# Reading substitutions in a minibinder for a DUF427 protein

How can a small helical protein grip a surface that mixes aromatic rings with charges of both signs? This site on a DUF427 domain-containing protein from Sneathiella spreads tyrosines, prolines and charged side chains across strands and loops. A binder has to cover the nonpolar patches while giving any polar group it buries a partner in place of water.

All structures and outcomes here are computed predictions, and none has been tested by experiment.

Target sequence: METETATAADPAPGFAKNPAYKIILERPAREYVAMLQGDVIAKSSKVILLKEGTYPPVVYFPPEDVRLDQATMTEKDTYCPYKGIASYWNFGREKNIAWSYEEPFREMLDIKGYVAFYTDRLDDPLN

Starting binder, 86 residues: QPLSETAMIRALKAAYRQVRADLGLDNDEDKLPATPNSIGVPMELSPEEERRILMLLAARFPGQEAEIRRIFEAMKEQWRRQYLGQ

The two are predicted to dock like this:
Amino acid sequence: METETATAADPAPGFAKNPAYKIILERPAREYVAMLQGDVIAKSSKVILLKEGTYPPVVYFPPEDVRLDQATMTEKDTYCPYKGIASYWNFGREKNIAWSYEEPFREMLDIKGYVAFYTDRLDDPLN
Amino acid sequence: QPLSETAMIRALKAAYRQVRADLGLDNDEDKLPATPNSIGVPMELSPEEERRILMLLAARFPGQEAEIRRIFEAMKEQWRRQYLGQ
């Protein structure tokens, strides 16, 4: 159920329909580096690891640690009922290789603006 | 067309259904990638959907990750062209 009436971030409707769905956010004190075609495009020791279900964690980089000066936000938007609308970024020739939730639902505010990558398209998998 | 490519397309459809069920979303099995007129173009898969579909395909076809990505992107592009008239 989607609502347009909240004055702050709206609660995620996915949890109402699927209350067993769990998302865990962790903040490891280790450095992660994303490389694309020999260039470091993100490097941070302040990432958020997002875990959902039995799937491998997704590394979310704070935007200040991502070379967004080398990126272009695209017209692609997608919807997640737990997180909100994902915006997408090109890096070089790699179209839509990264995403961010710029206006996430209330439960996901910790990752607002954080950038994640399709790691199979990076030079190496993230740690 | 190699047999493994046809099997990958079938596995893609199965993975899509499974991933949407896991997310608690409605499954419209008749629309993915069944017609170019489907509401909700497949190329608009969320990161949660796309990442999980690719992981399920990689588990099914180990050692073929580059081919999986190639077929996945080709199918998205084919659907986009047919849906948008490009």

Every substitution is in the binder. Each mutant is compared with the parent sequence, meaning the best design up to that point.

## D22A+D26N+R69E

Does D22A+D26N+R69E leave binding intact?

Prediction: No, it greatly impairs it. In the parent sequence, Arg69 on helix 3 forms a salt bridge with target Asp120, while binder Asp22 and Asp26 only graze the target. The mutant cannot be placed with confidence. Turning that salt bridge into a pair of acids is a plausible cause, though the three effects cannot be separated.

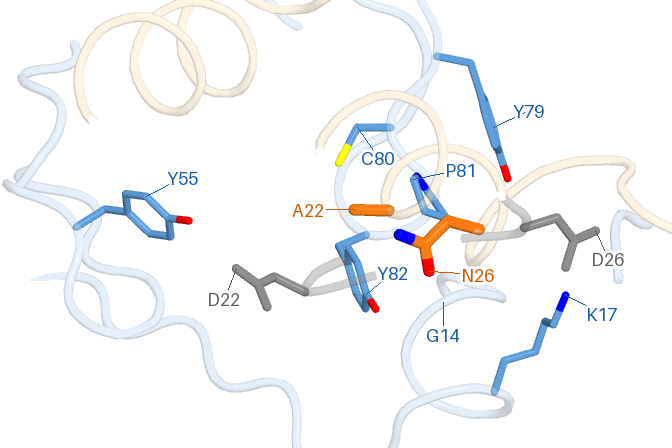
D22A and D26N near target Lys17, Tyr55 and Tyr82, with old side chains gray, new ones orange and target residues blue. Each close-up shows one of several predicted models, with close polar atoms joined by dashes; some don't hold up in repeat predictions, and the text doesn't count them.

## L45H+E48S+M55V

Does the L45H+E48S+M55V mutant lose affinity for the target?

Prediction: Yes, much affinity is lost. Glu48 on binder helix 2 pairs with target Lys83 and hydrogen-bonds to target Tyr101, despite the like charge of target Glu52 nearby. Binder Met55 rests on target Pro56, while Leu45, in a loop, is peripheral. No reliable binding mode remains, perhaps because serine and valine are too short to reach the same partners.

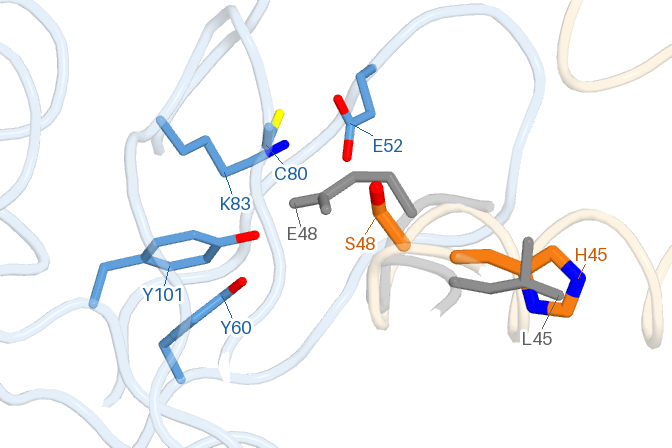
E48S and L45H, shown with target Glu52, Lys83 and Tyr101.

## Y16R+L45F+M55R

If we make Y16R+L45F+M55R, do we lose affinity?

Prediction: Yes, affinity falls sharply. Binder Tyr16, on helix 1, has no lasting target contact, and Leu45 has very little. M55R puts a charge where a nonpolar side chain lies against target Pro56. That mismatch may be why the mutant's placement becomes uncertain, although losing Tyr16 could also disturb the binder's own fold.

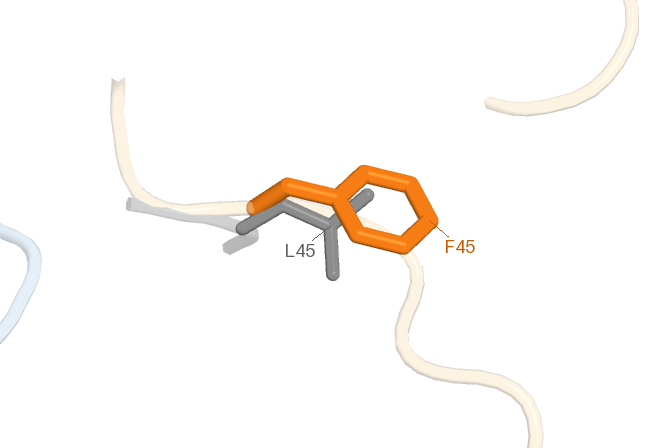
The L45F substitution, with no target residue close enough to draw.

## L23F+L25F+R51D

Does L23F+L25F+R51D improve or worsen binding?

Prediction: It worsens it greatly. Binder Leu23, on helix 1, nestles against target Tyr21 and Tyr82, and Leu25 in the following loop covers target Pro81. Binder Arg51, on helix 2, hydrogen-bonds to the backbone of target Pro56. The mutant has no dependable pose to inspect, but the larger rings may crowd their neighbours, and a carboxylate cannot replace arginine as a hydrogen-bond donor.

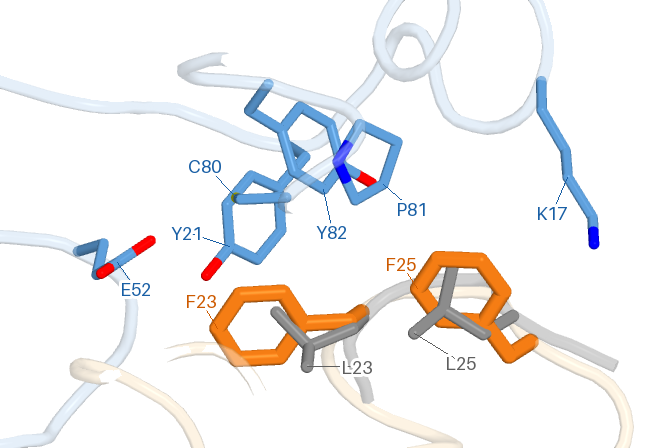
L23F and L25F beside target Tyr21, Pro81 and Tyr82.

## V19L+L23D+S46Q

Is V19L+L23D+S46Q worse at binding than the parent sequence?

Prediction: Yes, it is far worse. Binder Val19 on helix 1 and Ser46 just before helix 2 make only glancing contacts, whereas Leu23 lies against two target tyrosines. Aspartate is costly to strip of water in such a setting, making L23D a reasonable but unproven suspect for the loss of a well-defined complex.

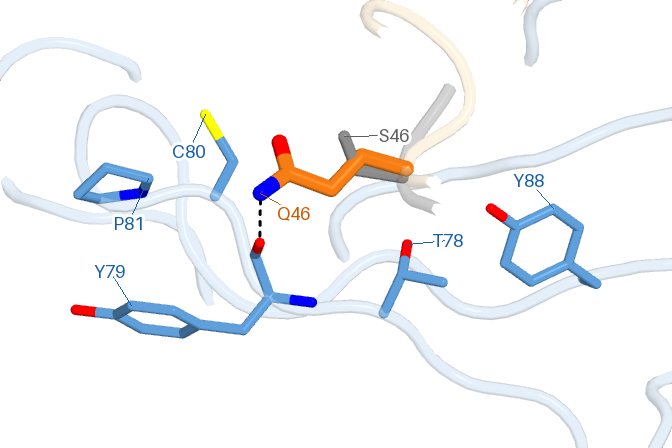
S46Q near target Thr78, Tyr79 and Tyr88.

## L45D+E50F+R51F

Is binding preserved with L45D+E50F+R51F?

Prediction: No, it is severely impaired. On helix 2, binder Glu50 leans on target Tyr118, and binder Arg51 contacts target Val58 as well as the Pro56 backbone. Phenylalanines might seem suited to these neighbours, yet no convincing fit emerges. Rigid rings may fit poorly where flexible chains lie, and they cannot supply arginine's hydrogen bond. The new charge at binder position 45 could also contribute.

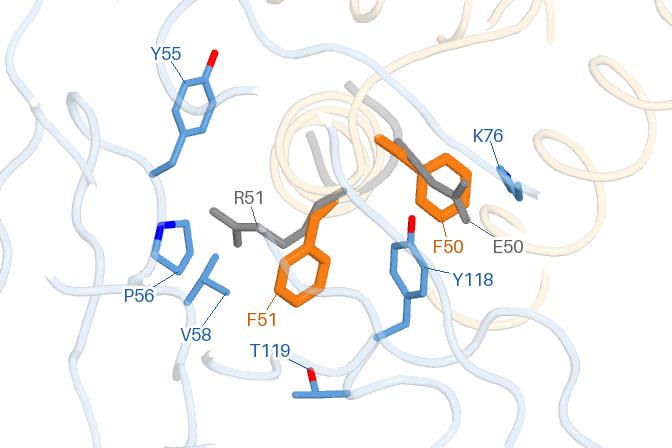
R51F and E50F with target Pro56, Val58 and Tyr118.

## L45N+E50I+R52I

Does the L45N+E50I+R52I mutant lose affinity?

Prediction: Yes, the loss is large. Arg52 on binder helix 2 hydrogen-bonds to target Tyr21, lies along target Tyr55 and forms a salt bridge with target Glu52. Isoleucine offers neither the charge nor the donor groups. That could account for the unresolved binding mode, although the other two substitutions may share the blame.

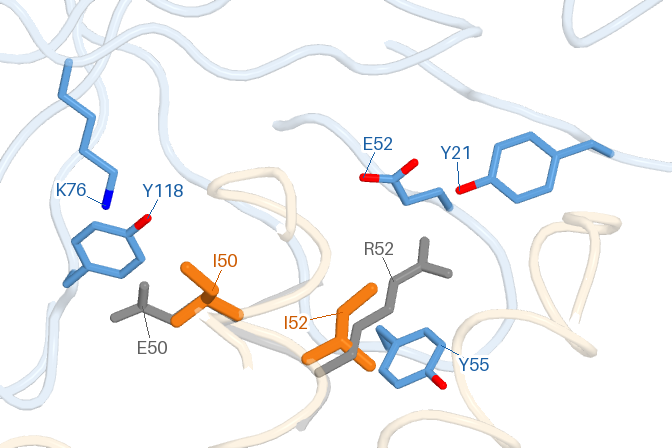
R52I and E50I with target Tyr21, Glu52, Tyr55 and Tyr118.

## E44V+P47M+R52N

If we make E44V+P47M+R52N, does affinity drop?

Prediction: Yes, it drops steeply. Binder Pro47, at the start of helix 2, sits against target Ala86, Tyr88 and Trp99, while binder loop residue Glu44 skims the surface. The mutant finds no clear seat. Proline's compact ring probably suits this aromatic patch better than a long methionine, and asparagine cannot keep the salt bridge of binder Arg52.

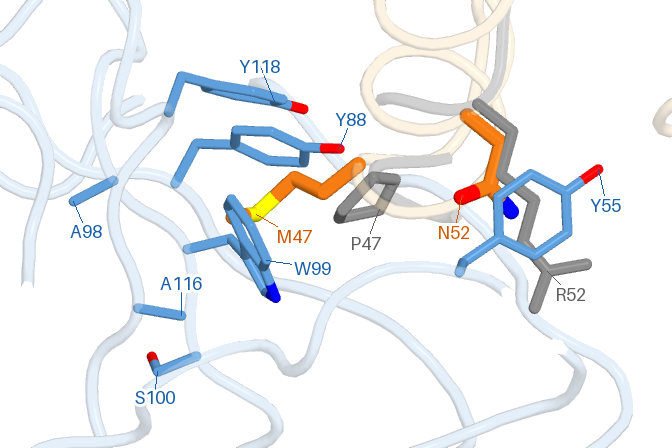
P47M and R52N with target Tyr55, Tyr88 and Trp99.

## L25I+E44Q+L45A

Will L25I+E44Q+L45A strengthen or weaken binding?

Prediction: It weakens it greatly. Binder Leu25 covers target Pro81, while binder Glu44 and Leu45 merely brush the region around target Lys76 and Thr78. These substitutions look mild, yet the modelled complex becomes unreliable. Isoleucine's branch near the backbone may alter the loop, but the contacts do not explain so large an effect.

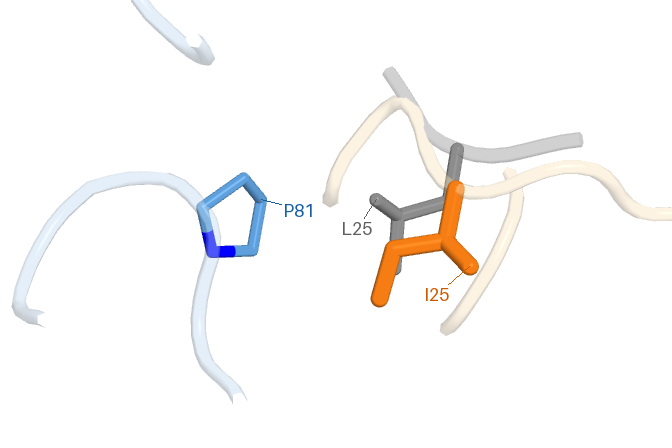
L25I next to target Pro81.

## D22G+E44M+L45V

Does D22G+E44M+L45V bind less well than the parent sequence?

Prediction: Yes, far less well. All three original residues touch the target only lightly, and the mutant's position is uncertain, so contacts offer little explanation. One possibility is that glycine, a poor helix former, loosens helix 1 immediately beside binder Leu23.

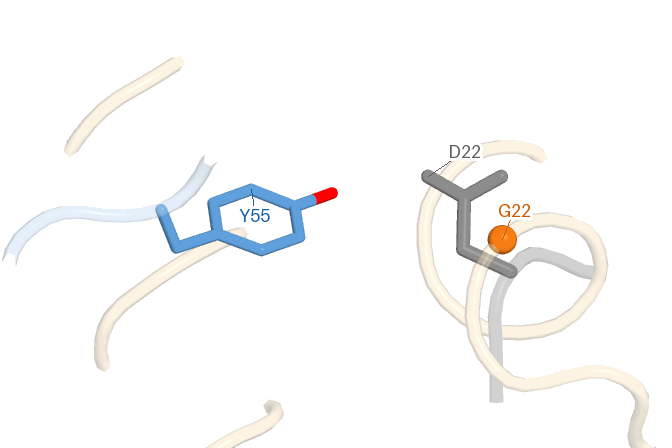
D22G next to target Tyr55.

## E48F+R52Q+M55G

Does E48F+R52Q+M55G leave binding intact?

Prediction: No, it impairs it badly. These substitutions remove the charges behind both helix 2 salt bridges, to target Lys83 and Glu52, along with the side chain covering target Pro56. No trustworthy arrangement takes their place. The combined loss is a likely reason, and glycine may also destabilize the helix.

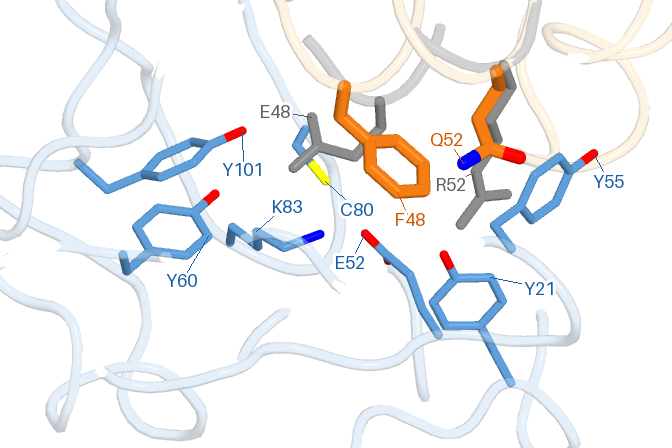
E48F and R52Q among target Tyr21, Glu52, Lys83 and Tyr101.

## D22E

Does the D22E mutant lose affinity for the target?

Prediction: No, it gains affinity. Binder Asp22 only grazes target Asn18, Tyr21 and Tyr55, but Glu22 rests against Tyr55 and hydrogen-bonds to it. The charge is unchanged, so the extra methylene probably supplies the reach needed to engage the tyrosine. Elsewhere, binder Arg52 gives up its close packing with target Glu52. D22E is carried forward into the parent sequence.

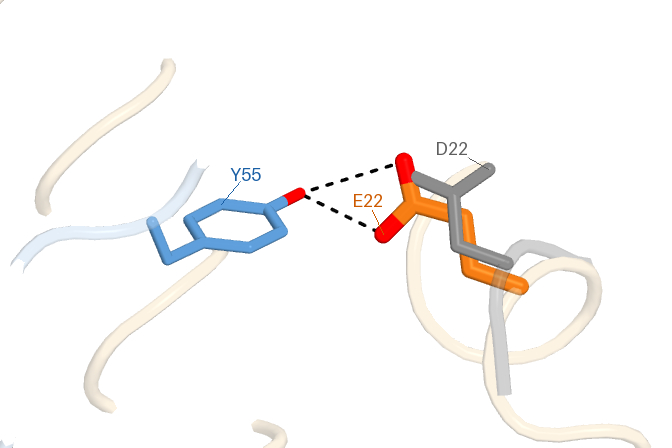
D22E next to target Tyr55.

## L45F

If we make L45F alone, do we lose affinity?

Prediction: Yes, affinity falls a long way. Binder Leu45 has only faint contact with target Lys76, Thr78 and Tyr88, yet with phenylalanine the binder can no longer be located reliably. Those contacts do not explain the loss. The ring might alter the loop leading into helix 2 in this sequence background. The parent sequence keeps Leu45.

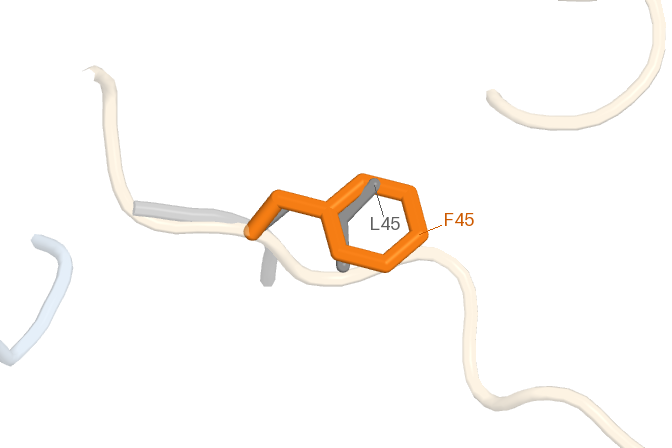
L45F, with no target residue near enough to appear.

## K31D+P33D+L45F

Does K31D+P33D+L45F improve or worsen binding?

Prediction: It improves it. Binder loop positions 31 and 33 make no persistent target contact before or after, and Phe45 skims the same target residues as Leu45. The contacts therefore leave the gain unexplained.

Since L45F alone is strongly unfavorable, one or both aspartates appear to change the context, perhaps through loop shape or overall charge. This does not show that phenylalanine itself helps. All three substitutions join the parent sequence.

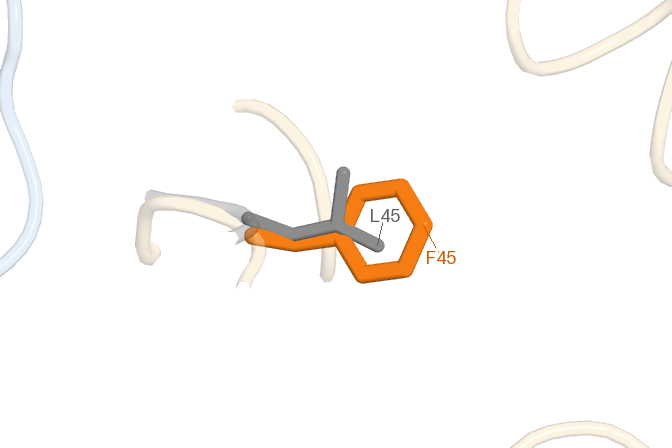
The L45F substitution in this mutant, with no target residue within drawing range.

## E44Y+S46P+R51E

Is E44Y+S46P+R51E worse at binding than the parent sequence?

Prediction: Yes, it is much worse. In the current parent sequence, binder Glu44 forms a salt bridge with target Lys76. Binder Arg51 retains its hydrogen bond to the Pro56 backbone and lies against target Val58, Trp99 and Tyr118. The mutant lacks a credible docking geometry, plausibly because both polar links are removed. Proline at 46 may also strain the entry to helix 2.

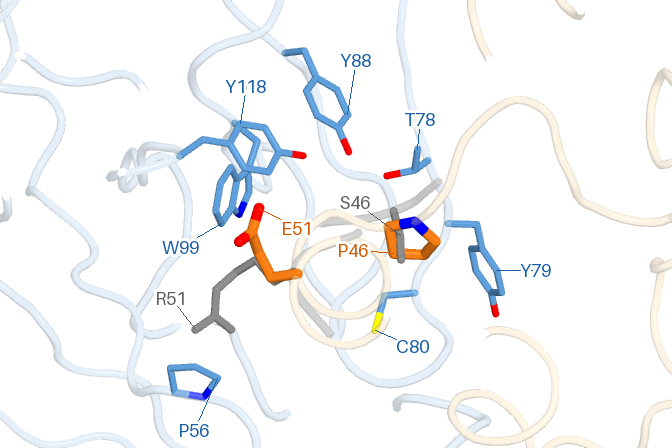
R51E and S46P with target Pro56, Tyr88, Trp99 and Tyr118.

## E22K+E48L+E50P

Is binding preserved with E22K+E48L+E50P?

Prediction: No, it is heavily impaired. Three engaged binder glutamates change together: Glu22 at target Tyr55, Glu48 at target Lys83 and Tyr101, and Glu50 at target Tyr118. The resulting complex is too uncertain to read. Lysine reverses a charge, leucine cannot make the polar bonds, and proline may distort helix 2, so any of them could contribute.

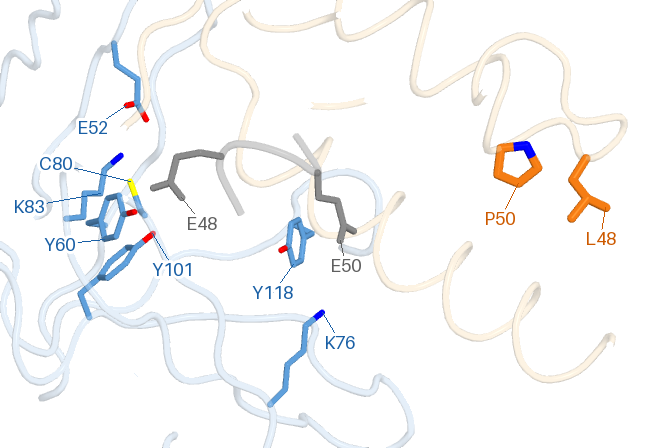
E48L and E50P with target Lys83, Tyr101 and Tyr118.

## S4T+D26P+D31K

Does the S4T+D26P+D31K mutant lose affinity?

Prediction: No, it gains affinity. All three positions lie in binder loops, and none of the new residues holds a steady target contact. Binder Asp26's slight touch on target Lys17 disappears, as does the packing of binder Glu44 against target Lys76.

The contacts do not account for the gain. Proline may stiffen the loop beside Leu25, but its effect is not isolated. The return of Lys31 does show that Phe45 can be accommodated without Asp31. All three substitutions are carried forward.

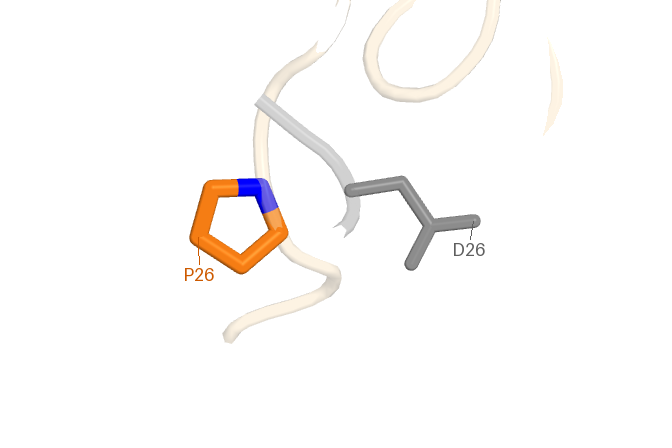
D26P, with no target residue close enough to show.

## What this target wants from a binder

The best design overall is S4T+D22E+D26P+P33D+L45F relative to the start, and it is predicted to bind far better, with a confidently modelled interface.

Final sequence: QPLTETAMIRALKAAYRQVRAELGLPNDEDKLDATPNSIGVPMEFSPEEERRILMLLAARFPGQEAEIRRIFEAMKEQWRRQYLGQ

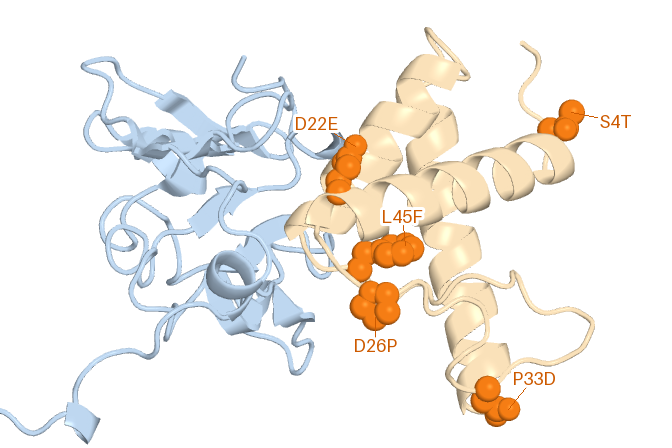
The whole final complex, with the target pale blue, the binder pale orange and side chains that differ from the start as orange spheres.

Around the end of helix 1, the predictions favor glutamate at binder position 22, long enough to reach target Tyr55. This is the only gain traced to a single substitution. Beside it, leucines at 23 and 25 cover target Tyr21, Tyr82 and Pro81.

On helix 2, they favor compact Pro47 against target Tyr88 and Trp99, acidic Glu48 for target Lys83 and Tyr101, and Glu50 along target Tyr118. Long hydrogen-bond donors follow: Arg51 for the backbone of target Pro56, and Arg52 for target Tyr21 and Glu52. Flexible, nonpolar Met55 covers target Tyr55 and Pro56. From helix 3, positively charged Arg69 pairs with target Asp120.

The predictions disfavor mutants that reverse these charges, shorten the polar side chains, or put charge or extra bulk at the nonpolar contacts, although those substitutions come in groups and their individual costs are unknown. Loop positions with little target contact also deserve care: the favored design has Pro26, Asp33 and Phe45 together, yet Phe45 in another background is strongly disfavored.